Client: How can a nanobody grip a surface where acidic side chains lie among aromatic and aliphatic ones? My target is a bacterial MIP18 family-like domain-containing protein.

Target sequence: MKEDYSSLEDRIVSVLKRIYDPEIPVDIYELGLIYDIQVFHEKEVKIVMTLTTSNCPVADSLPIKVKEKVQSIEGIKKVDVILTFDPPWSREFMSEEARLELGML

Starting nanobody: QVQLVESGGGLVQAGGSLRLSCAASGSISNFFFNGWYRQAPGKQRELVATILTYGPPLYADSVKGRFTISRDNAKNTVYLQMNSLKPEDTAVYYCRHTAPLGSYLIDYWGQGTQVTVSS

Here is the predicted structure of the unmutated complex.
């Protein structure tokens, strides 16, 4: 199989899985913080995301970190990260893997 | 632009069912959020159900197990299946869709459809 990871969305997801919530030791993708990823033909990316609470102390820094990390992907021209709390995040958004990592033993 | 048109409301006896539809017209189909809200007379508008691009649907506690939200992307339409209806479900039901526009999010709302549940 040749390099079939050429989908820009797949590469973006891979990067997001390496970014962790500072309070919960789970990556932000498995935690369910990413509401949408939109990739446009000109290599422009929009990411809609949330935080676990609207009062989160990282409200300013985490979206910036997401933008910086995704923009470092070769071929991406522009990244817009849009923070929303509507709908508010829910524990039901966590993946099964995230629940396992949190020691829901 | 985008216009959202709700349909499927009406009068139904308690214990009955209705299916609401919210069809989006226009060229925009990049909604990441689709939701149903309701407002009873003299009350604040409240969230009923949501569906996102990623993740499972969410429901208000008062409707869990009775209502099901779904999306048909090919028809650009969102549905709310309402089963086991109760008089307290009587309200105007509104759909809401949200999409990114530039660096912002923009909301679209329907005009509402009346659901009346008689005892």
């Amino acid at each position: 199989m040749k390099e079939d990871y050429s989908s820009l969305e797949d590469r973006i997801v891979s990067v997001l899985k390496r970014i962790y919530d500072p309070e919960i030791p789970v990556d932000i993708y498995e935690l369910g913080l990413i509401y949408d990823i939109q990739v446009f033909h000109e290599k422009e990316v929009k990411i809609v995301m949330t935080l676990t609470t609207s009062n989160c102390p990282v409200a300013d820094s985490l979206p910036i970190k997401v933008k910086e990390k995704v923009q470092s992907i070769e071929g991406i021209k522009k990244v817009d990260v849009i923070l929303t709390f509507d709908p508010p995040w829910s524990r039901e958004f966590m993946s099964e893997e995230a629940r396992l990592e949190l020691g829901m033993l | 632009q985008v216009q959202l048109v709700e349909s499927g409301g009406g009068l139904v006896q308690a214990g009955g069912s209705l299916r609401l539809s919210c069809a989006a017209s226009g060229s925009i189909s990049n909604f990441f959020f689709n939701g149903w809200y309701r407002q009873a007379p003299g009350k604040q508008r409240e969230l009923v159900a949501t569906i996102l691009t990623y993740g499972p649907p969410l429901y208000a506690d008062s409707v869990k197990g009775r209502f099901t939200i779904s999306r048909d992307n090919a028809k650009n339409t969102v549905y709310l299946q309402m089963n086991s209806l109760k008089p307290e479900d009587t309200a105007v039901y509104y759909c809401r869709h949200t999409a990114p526009l530039g660096s912002y999010l923009i909301d679209y709302w329907g005009q509402g459809t009346q659901v009346t549940v008689s005892s």

Consultant: It has to cover the greasy patches without burying charges that lack a partner. All structures and outcomes here are computed, not measured. Numbering is sequential along each chain, with no antibody scheme. Each trial modifies the reference, meaning the best design so far.

Client: Take L52Y+G102T+L105Y. In CDR2, Leu52 rests on target Tyr35, Pro87 and Phe93. In CDR3, the Gly102 backbone hydrogen-bonds to target Lys46, and Leu105 lies against target Ile82 and Thr84.

Consultant: The design is far less likely to bind, by the model. It has no reliable placement on the target, so there are no contacts to interpret. Crowding by the tyrosines is only a guess.

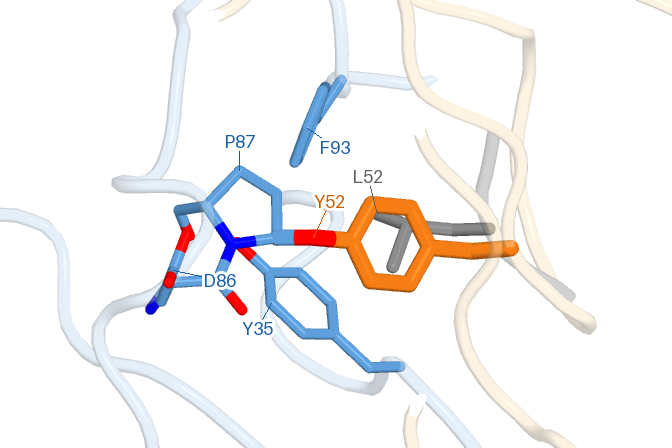
L52Y near target Tyr35, Asp86, Pro87 and Phe93, with the old side chain gray, the new one orange and the target's residues blue. Only one of the repeated predictions is pictured each time, with dashes for its possible hydrogen bonds; the text follows the consensus of the predictions, so the two can differ.

Client: What about L52H+T53W? Leu52 has those same partners, and Thr53 touches target Asp36.

Consultant: Predicted affinity decreases sharply, again without a trustworthy pose. Histidine may be too polar for that patch, or tryptophan too bulky beside it.

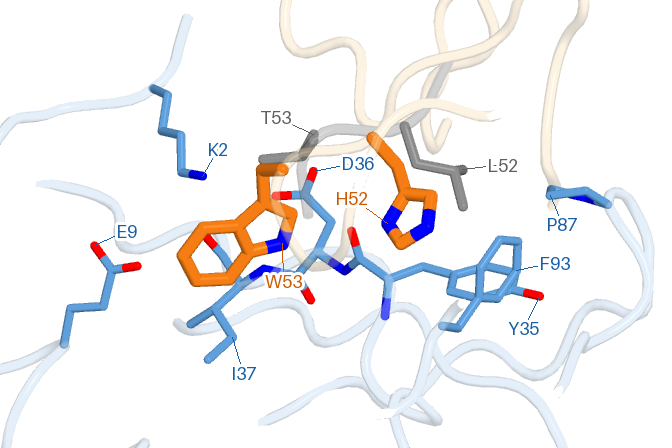
L52H and T53W with target residues including Tyr35, Asp36, Pro87 and Phe93.

Client: And G55T+T98Q? Neither Gly55 in CDR2 nor Thr98 in CDR3 makes lasting contact.

Consultant: The pair is expected to help and enters the reference. Thr55 settles against target Gly32 and Phe93, while Gln98 grazes target Asp86. Binder Tyr54 gains target Tyr29, though binder Thr53 and Pro56 lose target Asp36 and Glu92, respectively. Threonine plausibly fills space that glycine leaves empty, but the mutations share the credit.

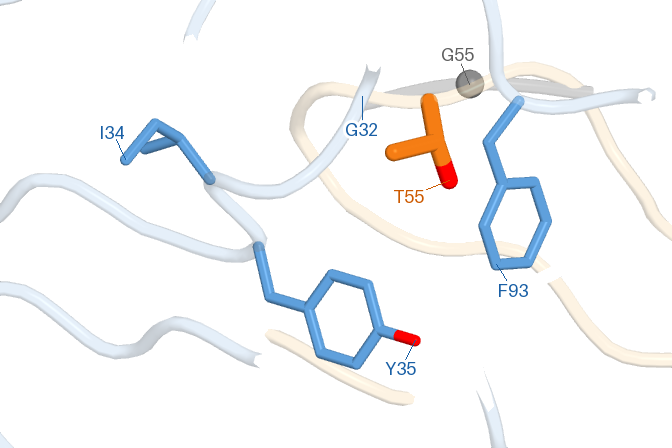
G55T beside target Gly32, Ile34, Tyr35 and Phe93.

Client: Consider N30L+G102P. Asn30 in CDR1 hydrogen-bonds to target Gln38 through both backbone and side chain, and Gly102 bonds to target Lys46.

Consultant: This is expected to hurt. Leu30 keeps only the backbone bond, and Pro102 merely brushes Lys46. Binder Pro100 gains target Val48, which apparently cannot offset the lost hydrogen bonds.

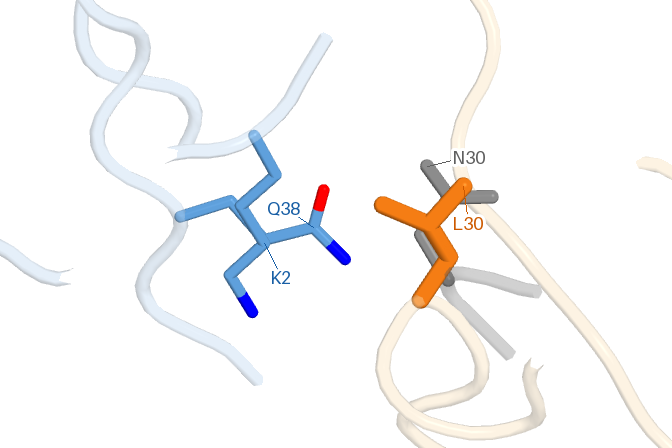
N30L with target Lys2 and Gln38.

Client: How does F32L+F33Y+Y54W fare? In CDR1, Phe32 covers target Tyr35, Asp36 and Val48, and Phe33 meets target Pro87. Tyr54 hydrogen-bonds to target Glu9 and touches target Tyr29, Asp36 and Ile37.

Consultant: Predicted affinity decreases steeply. Leu32 loses Tyr35, while Tyr33 keeps Pro87. Trp54 spreads onto target Val13 and Tyr35 but bonds to Asp36 instead of Glu9, and binder Asn30 loses a bond to target Gln38. Broader contact may be a poor trade for those specific bonds.

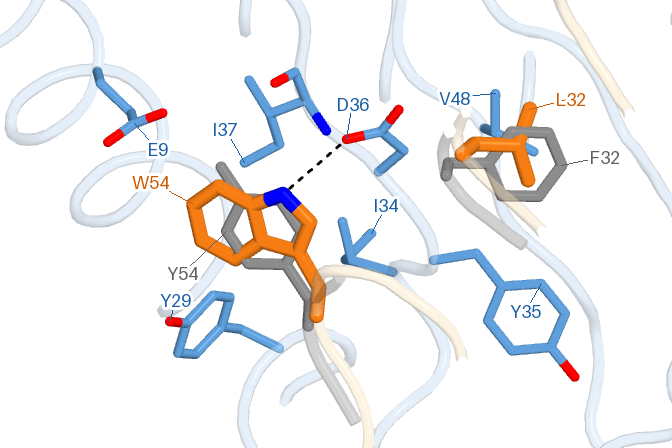
Y54W and F32L among target residues including Glu9, Tyr35, Asp36 and Val48.

Client: What of L52K+S103T+L105Q? Leu52 sits on target Tyr35, Pro87 and Phe93, Ser103 skims target Ile82, and Leu105 contacts target Val48, Ile82 and Thr84.

Consultant: By the model, binding becomes much less likely, and no dependable pose emerges. Putting charged and polar groups on largely nonpolar patches is a plausible cause.

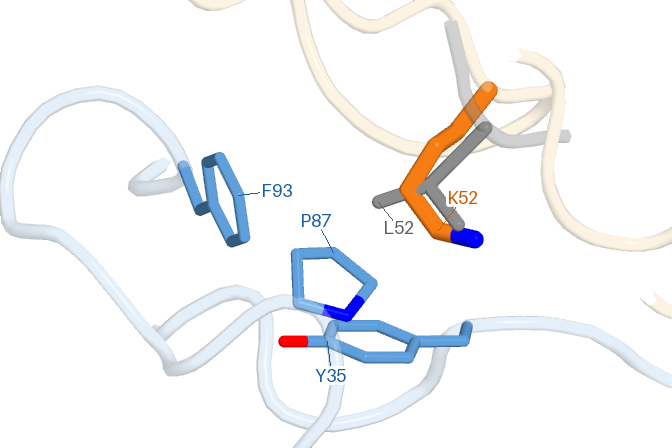
L52K with target Tyr35, Pro87 and Phe93.

Client: And L52M alone, where leucine has those same partners?

Consultant: Predicted affinity increases, so Met52 joins the reference. It keeps target Tyr35, Pro87 and Phe93. Binder Tyr54 gains a hydrogen bond to the backbone of target Ile37, although binder Asp107 approaches the like-charged target Asp86. Flexible methionine may fit between the rings more comfortably, and sulfur generally suits aromatic neighbors.

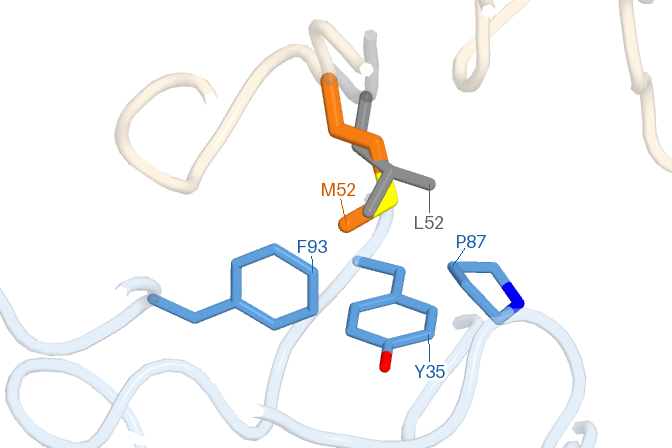
L52M beside target Tyr35, Pro87 and Phe93.

Client: Take N30S+F33P+Y59N. Asn30 bonds to target Gln38, Phe33 leans on target Pro87, and Tyr59 has no regular partner.

Consultant: These are expected to hurt badly. Ser30 retains only the backbone bond, Pro33 leaves Pro87 and just grazes target Tyr35, and Asn59 stays unengaged. Binder Tyr54 loses its bond to target Ile37, while binder Asp107 moves away from target Asp86. Proline may distort CDR1 besides removing an aromatic contact.

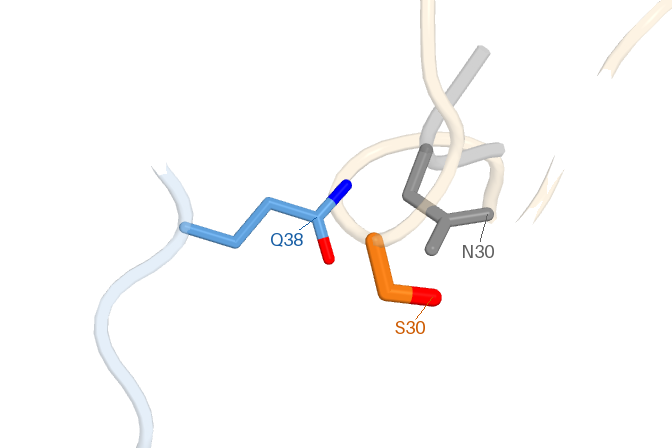
N30S with target Gln38.

Client: What about N30R+M52F+L105V? Asn30 holds target Gln38, Met52 lies on target Tyr35, Pro87 and Phe93, and Leu105 spans target Val48, Ile82 and Thr84.

Consultant: The design is less likely to bind, by the model. Arg30 forms a salt bridge with target Asp36 and a hydrogen bond to the backbone of target Ile37. Phe52 keeps methionine's partners, but Val105 reaches only Thr84. The rigid ring or the shorter valine could be responsible.

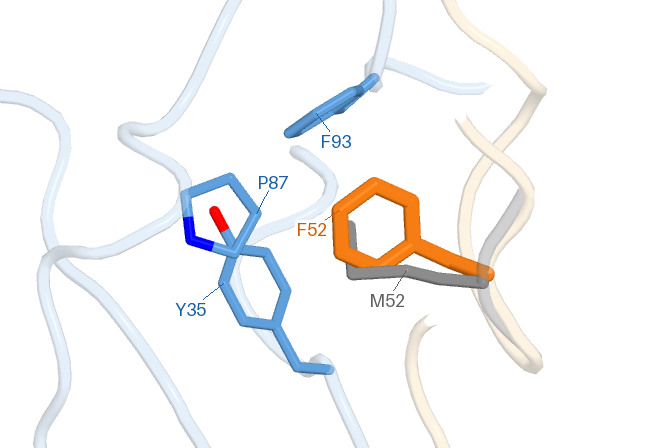
M52F beside target Tyr35, Pro87 and Phe93.

Client: And N30R+P100L+L105I? Asn30 and Leu105 start with those same contacts, and Pro100 touches target Gln38 and Lys46.

Consultant: Predicted affinity increases, and all three enter the reference. Arg30 again engages target Asp36 and Ile37, and also lies along Gln38. Leu100 reaches target Lys46, Val48 and Ile82, while Ile105 holds Ile82 and Thr84. Charge pairing and fuller coverage of the target's strands probably contribute, though no mutation is isolated.

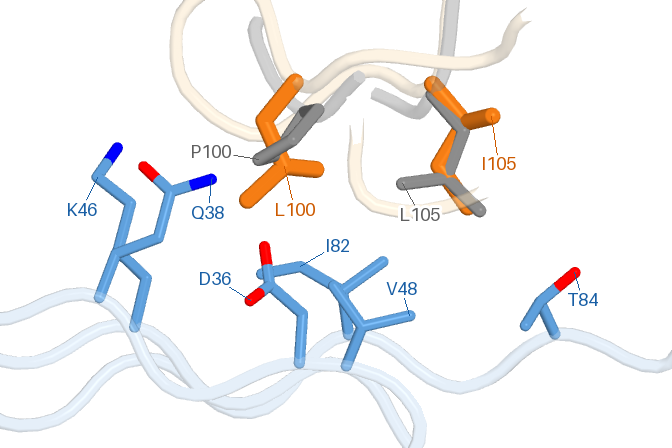
P100L and L105I with target residues including Lys46, Val48, Ile82 and Thr84.

Client: Consider F32V+P56H+Y59W. Phe32 covers target Tyr35, Asp36 and Val48, Pro56 meets target Phe93 and Met94, and Tyr59 brushes target Glu92.

Consultant: The combination is expected to hurt. Val32 loses Tyr35, although binder Thr55 picks it up. His56 trades Met94 for target Ser95, and Trp59 finds no stable partner. Thinner hydrophobic contact may explain the decline.

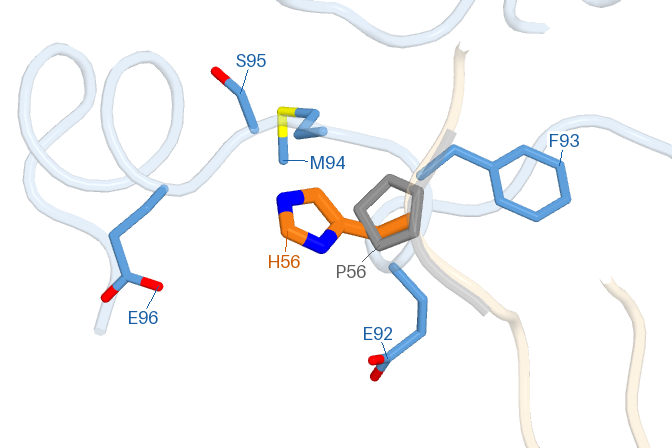
P56H near target residues including Phe93, Met94 and Ser95.

Client: How about M52V+Y54V+I105M? Met52 contacts target Tyr35, Pro87 and Phe93. Tyr54 bonds to target Glu9 and touches target Tyr29, Asp36 and Ile37. Ile105 rests on target Ile82 and Thr84.

Consultant: Predicted affinity decreases greatly. Val52 misses Phe93 and Val54 misses Glu9, while Met105 keeps its partners. CDR2 appears to shift: binder Thr53 and Val54 form backbone bonds with Tyr35, and binder Leu58 leaves target Glu92. Those new bonds seem unable to replace the longer side chains.

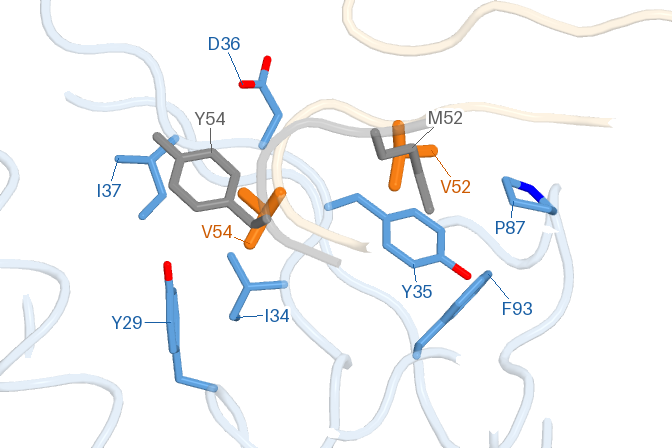
Y54V and M52V among target residues including Tyr29, Ile34, Tyr35 and Phe93.

Client: And M52L+T55V+I105V? Met52 and Ile105 start as before, and Thr55 touches target Gly32 and Phe93.

Consultant: Predicted affinity is essentially unchanged, so the reference stays. Val55 keeps threonine's partners, suggesting that shape matters more than the hydroxyl. Leu52 loses Phe93, Val105 only skims target Ile82, and binder Arg30 loses its bond to target Ile37. Possibly in compensation, binder Tyr54 gains target Tyr35 and binder Asp107 withdraws from target Asp86.

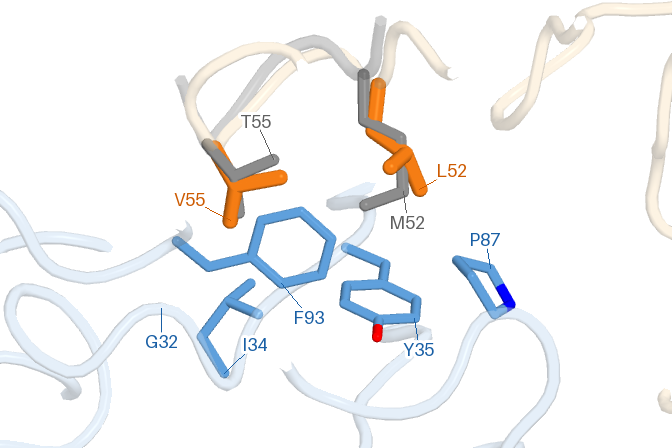
M52L and T55V with target residues including Gly32, Tyr35, Pro87 and Phe93.

Client: Take L58A+G102R+I105D. Leu58 lies on target Ser90, Glu92 and Phe93, Gly102 now only grazes target Lys46, and Ile105 covers target Ile82 and Thr84.

Consultant: By the model, this is less likely to bind. Arg102 forms salt bridges with target Glu42 and Glu44, touches target Phe40 and bonds to Lys46 through its backbone. However, Ala58 loses Ser90 and Asp105 disengages. Exposed salt bridges often contribute little and may not repay the lost packing.

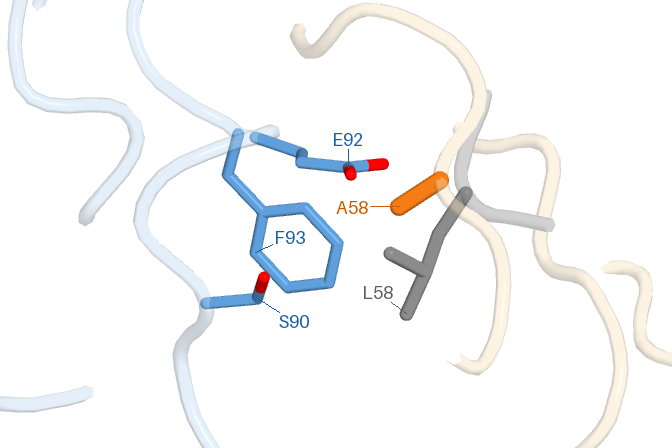
L58A beside target Ser90, Glu92 and Phe93.

Client: What does T53S do? Thr53 currently has no consistent contact.

Consultant: It makes no appreciable difference to predicted affinity, and the reference stands. Ser53 lightly touches target Tyr35 and Asp36, so threonine's methyl group seems dispensable.

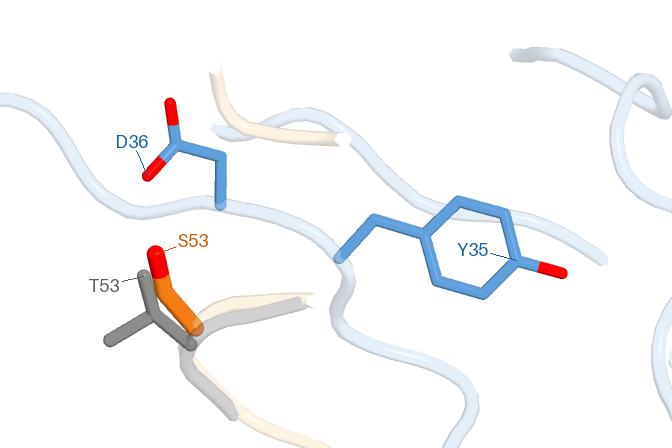
T53S near target Tyr35 and Asp36.

Client: Consider R30N+M52F+Y54K. Arg30 engages target Asp36, Ile37 and Gln38, and Met52 meets target Tyr35, Pro87 and Phe93. Tyr54 bonds to target Glu9 amid target Tyr29, Asp36 and Ile37.

Consultant: This is expected to hurt severely. Asn30 hardly reaches Gln38, while Phe52 keeps methionine's partners and binder Gln98 bonds to the backbone of target Asp86. Lys54 forms a salt bridge with Glu9 but gives up the ring's packing, which charge alone probably cannot replace.

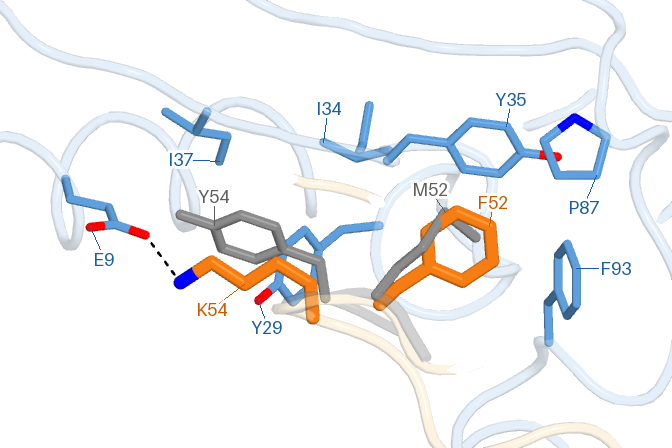
Y54K and M52F with target residues including Glu9, Tyr29, Tyr35 and Phe93.

Client: And T53S+L101R? Neither Thr53 nor Leu101 has a persistent partner.

Consultant: The design is about as likely to bind, by the model, so neither is kept. Ser53 brushes target Tyr35, and Arg101 stays off the target, presumably in solvent.

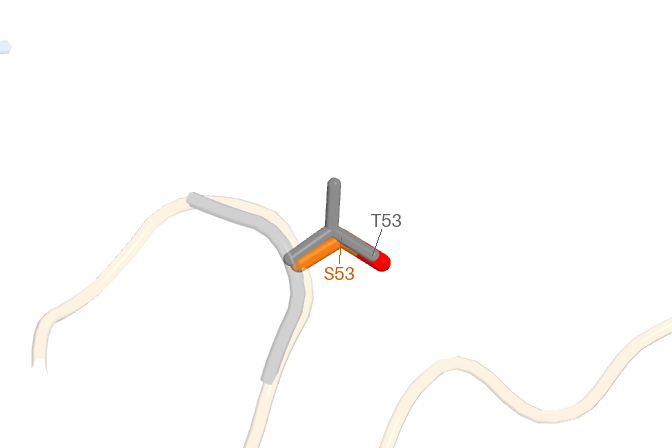
T53S, with no target residue close enough to be drawn.

Client: What about F32M? Phe32 covers target Tyr35, Asp36 and Val48.

Consultant: Predicted affinity holds level, and the reference keeps phenylalanine. Met32 preserves those contacts, whereas leucine and valine lose Tyr35, suggesting that reach matters more than aromaticity.

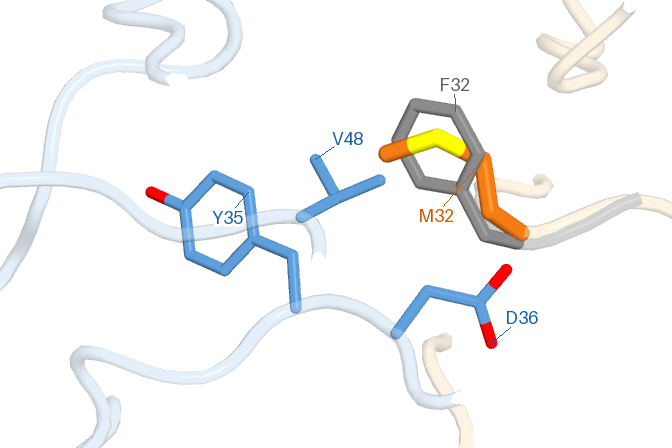
F32M beside target Tyr35, Asp36 and Val48.

Client: Which design comes out best overall?

Consultant: The one carrying N30R+L52M+G55T+T98Q+P100L+L105I. Its modelled interface is confident, and it is far more likely to bind than the starting nanobody, by the model.

Final sequence: QVQLVESGGGLVQAGGSLRLSCAASGSISRFFFNGWYRQAPGKQRELVATIMTYTPPLYADSVKGRFTISRDNAKNTVYLQMNSLKPEDTAVYYCRHQALLGSYIIDYWGQGTQVTVSS

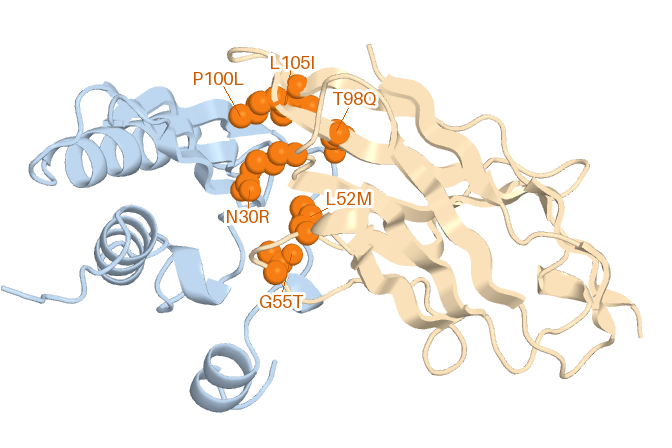
The whole final complex, with the target pale blue, the binder pale orange and side chains that differ from the start as orange spheres.

Client: So what does this target want from a binder?

Consultant: The predictions favor hydrophobic coverage edged with polar anchors. Target Tyr35, Pro87 and Phe93 suit a flexible nonpolar side chain at binder position 52, preferably methionine. Around it go binder Phe33, phenylalanine or methionine at 32, threonine or valine at 55, Pro56 and Leu58. Binder Leu100 and Ile105 cover the strands bearing target Val48, Ile82 and Thr84.

Binder Tyr54 offers both a packing ring and a hydroxyl for target Glu9. Binder Arg30, Lys64 and Arg96 pair with target Asp36, Glu92 and Asp86, respectively, although binder Asp61 and Asp107 remain near like charges.

The predictions disfavor rings or charge at binder position 52, replacing Tyr54, shortening Phe32 or Phe33, and polar residues at 105. Those warnings come from combined mutations, so individual blame remains uncertain.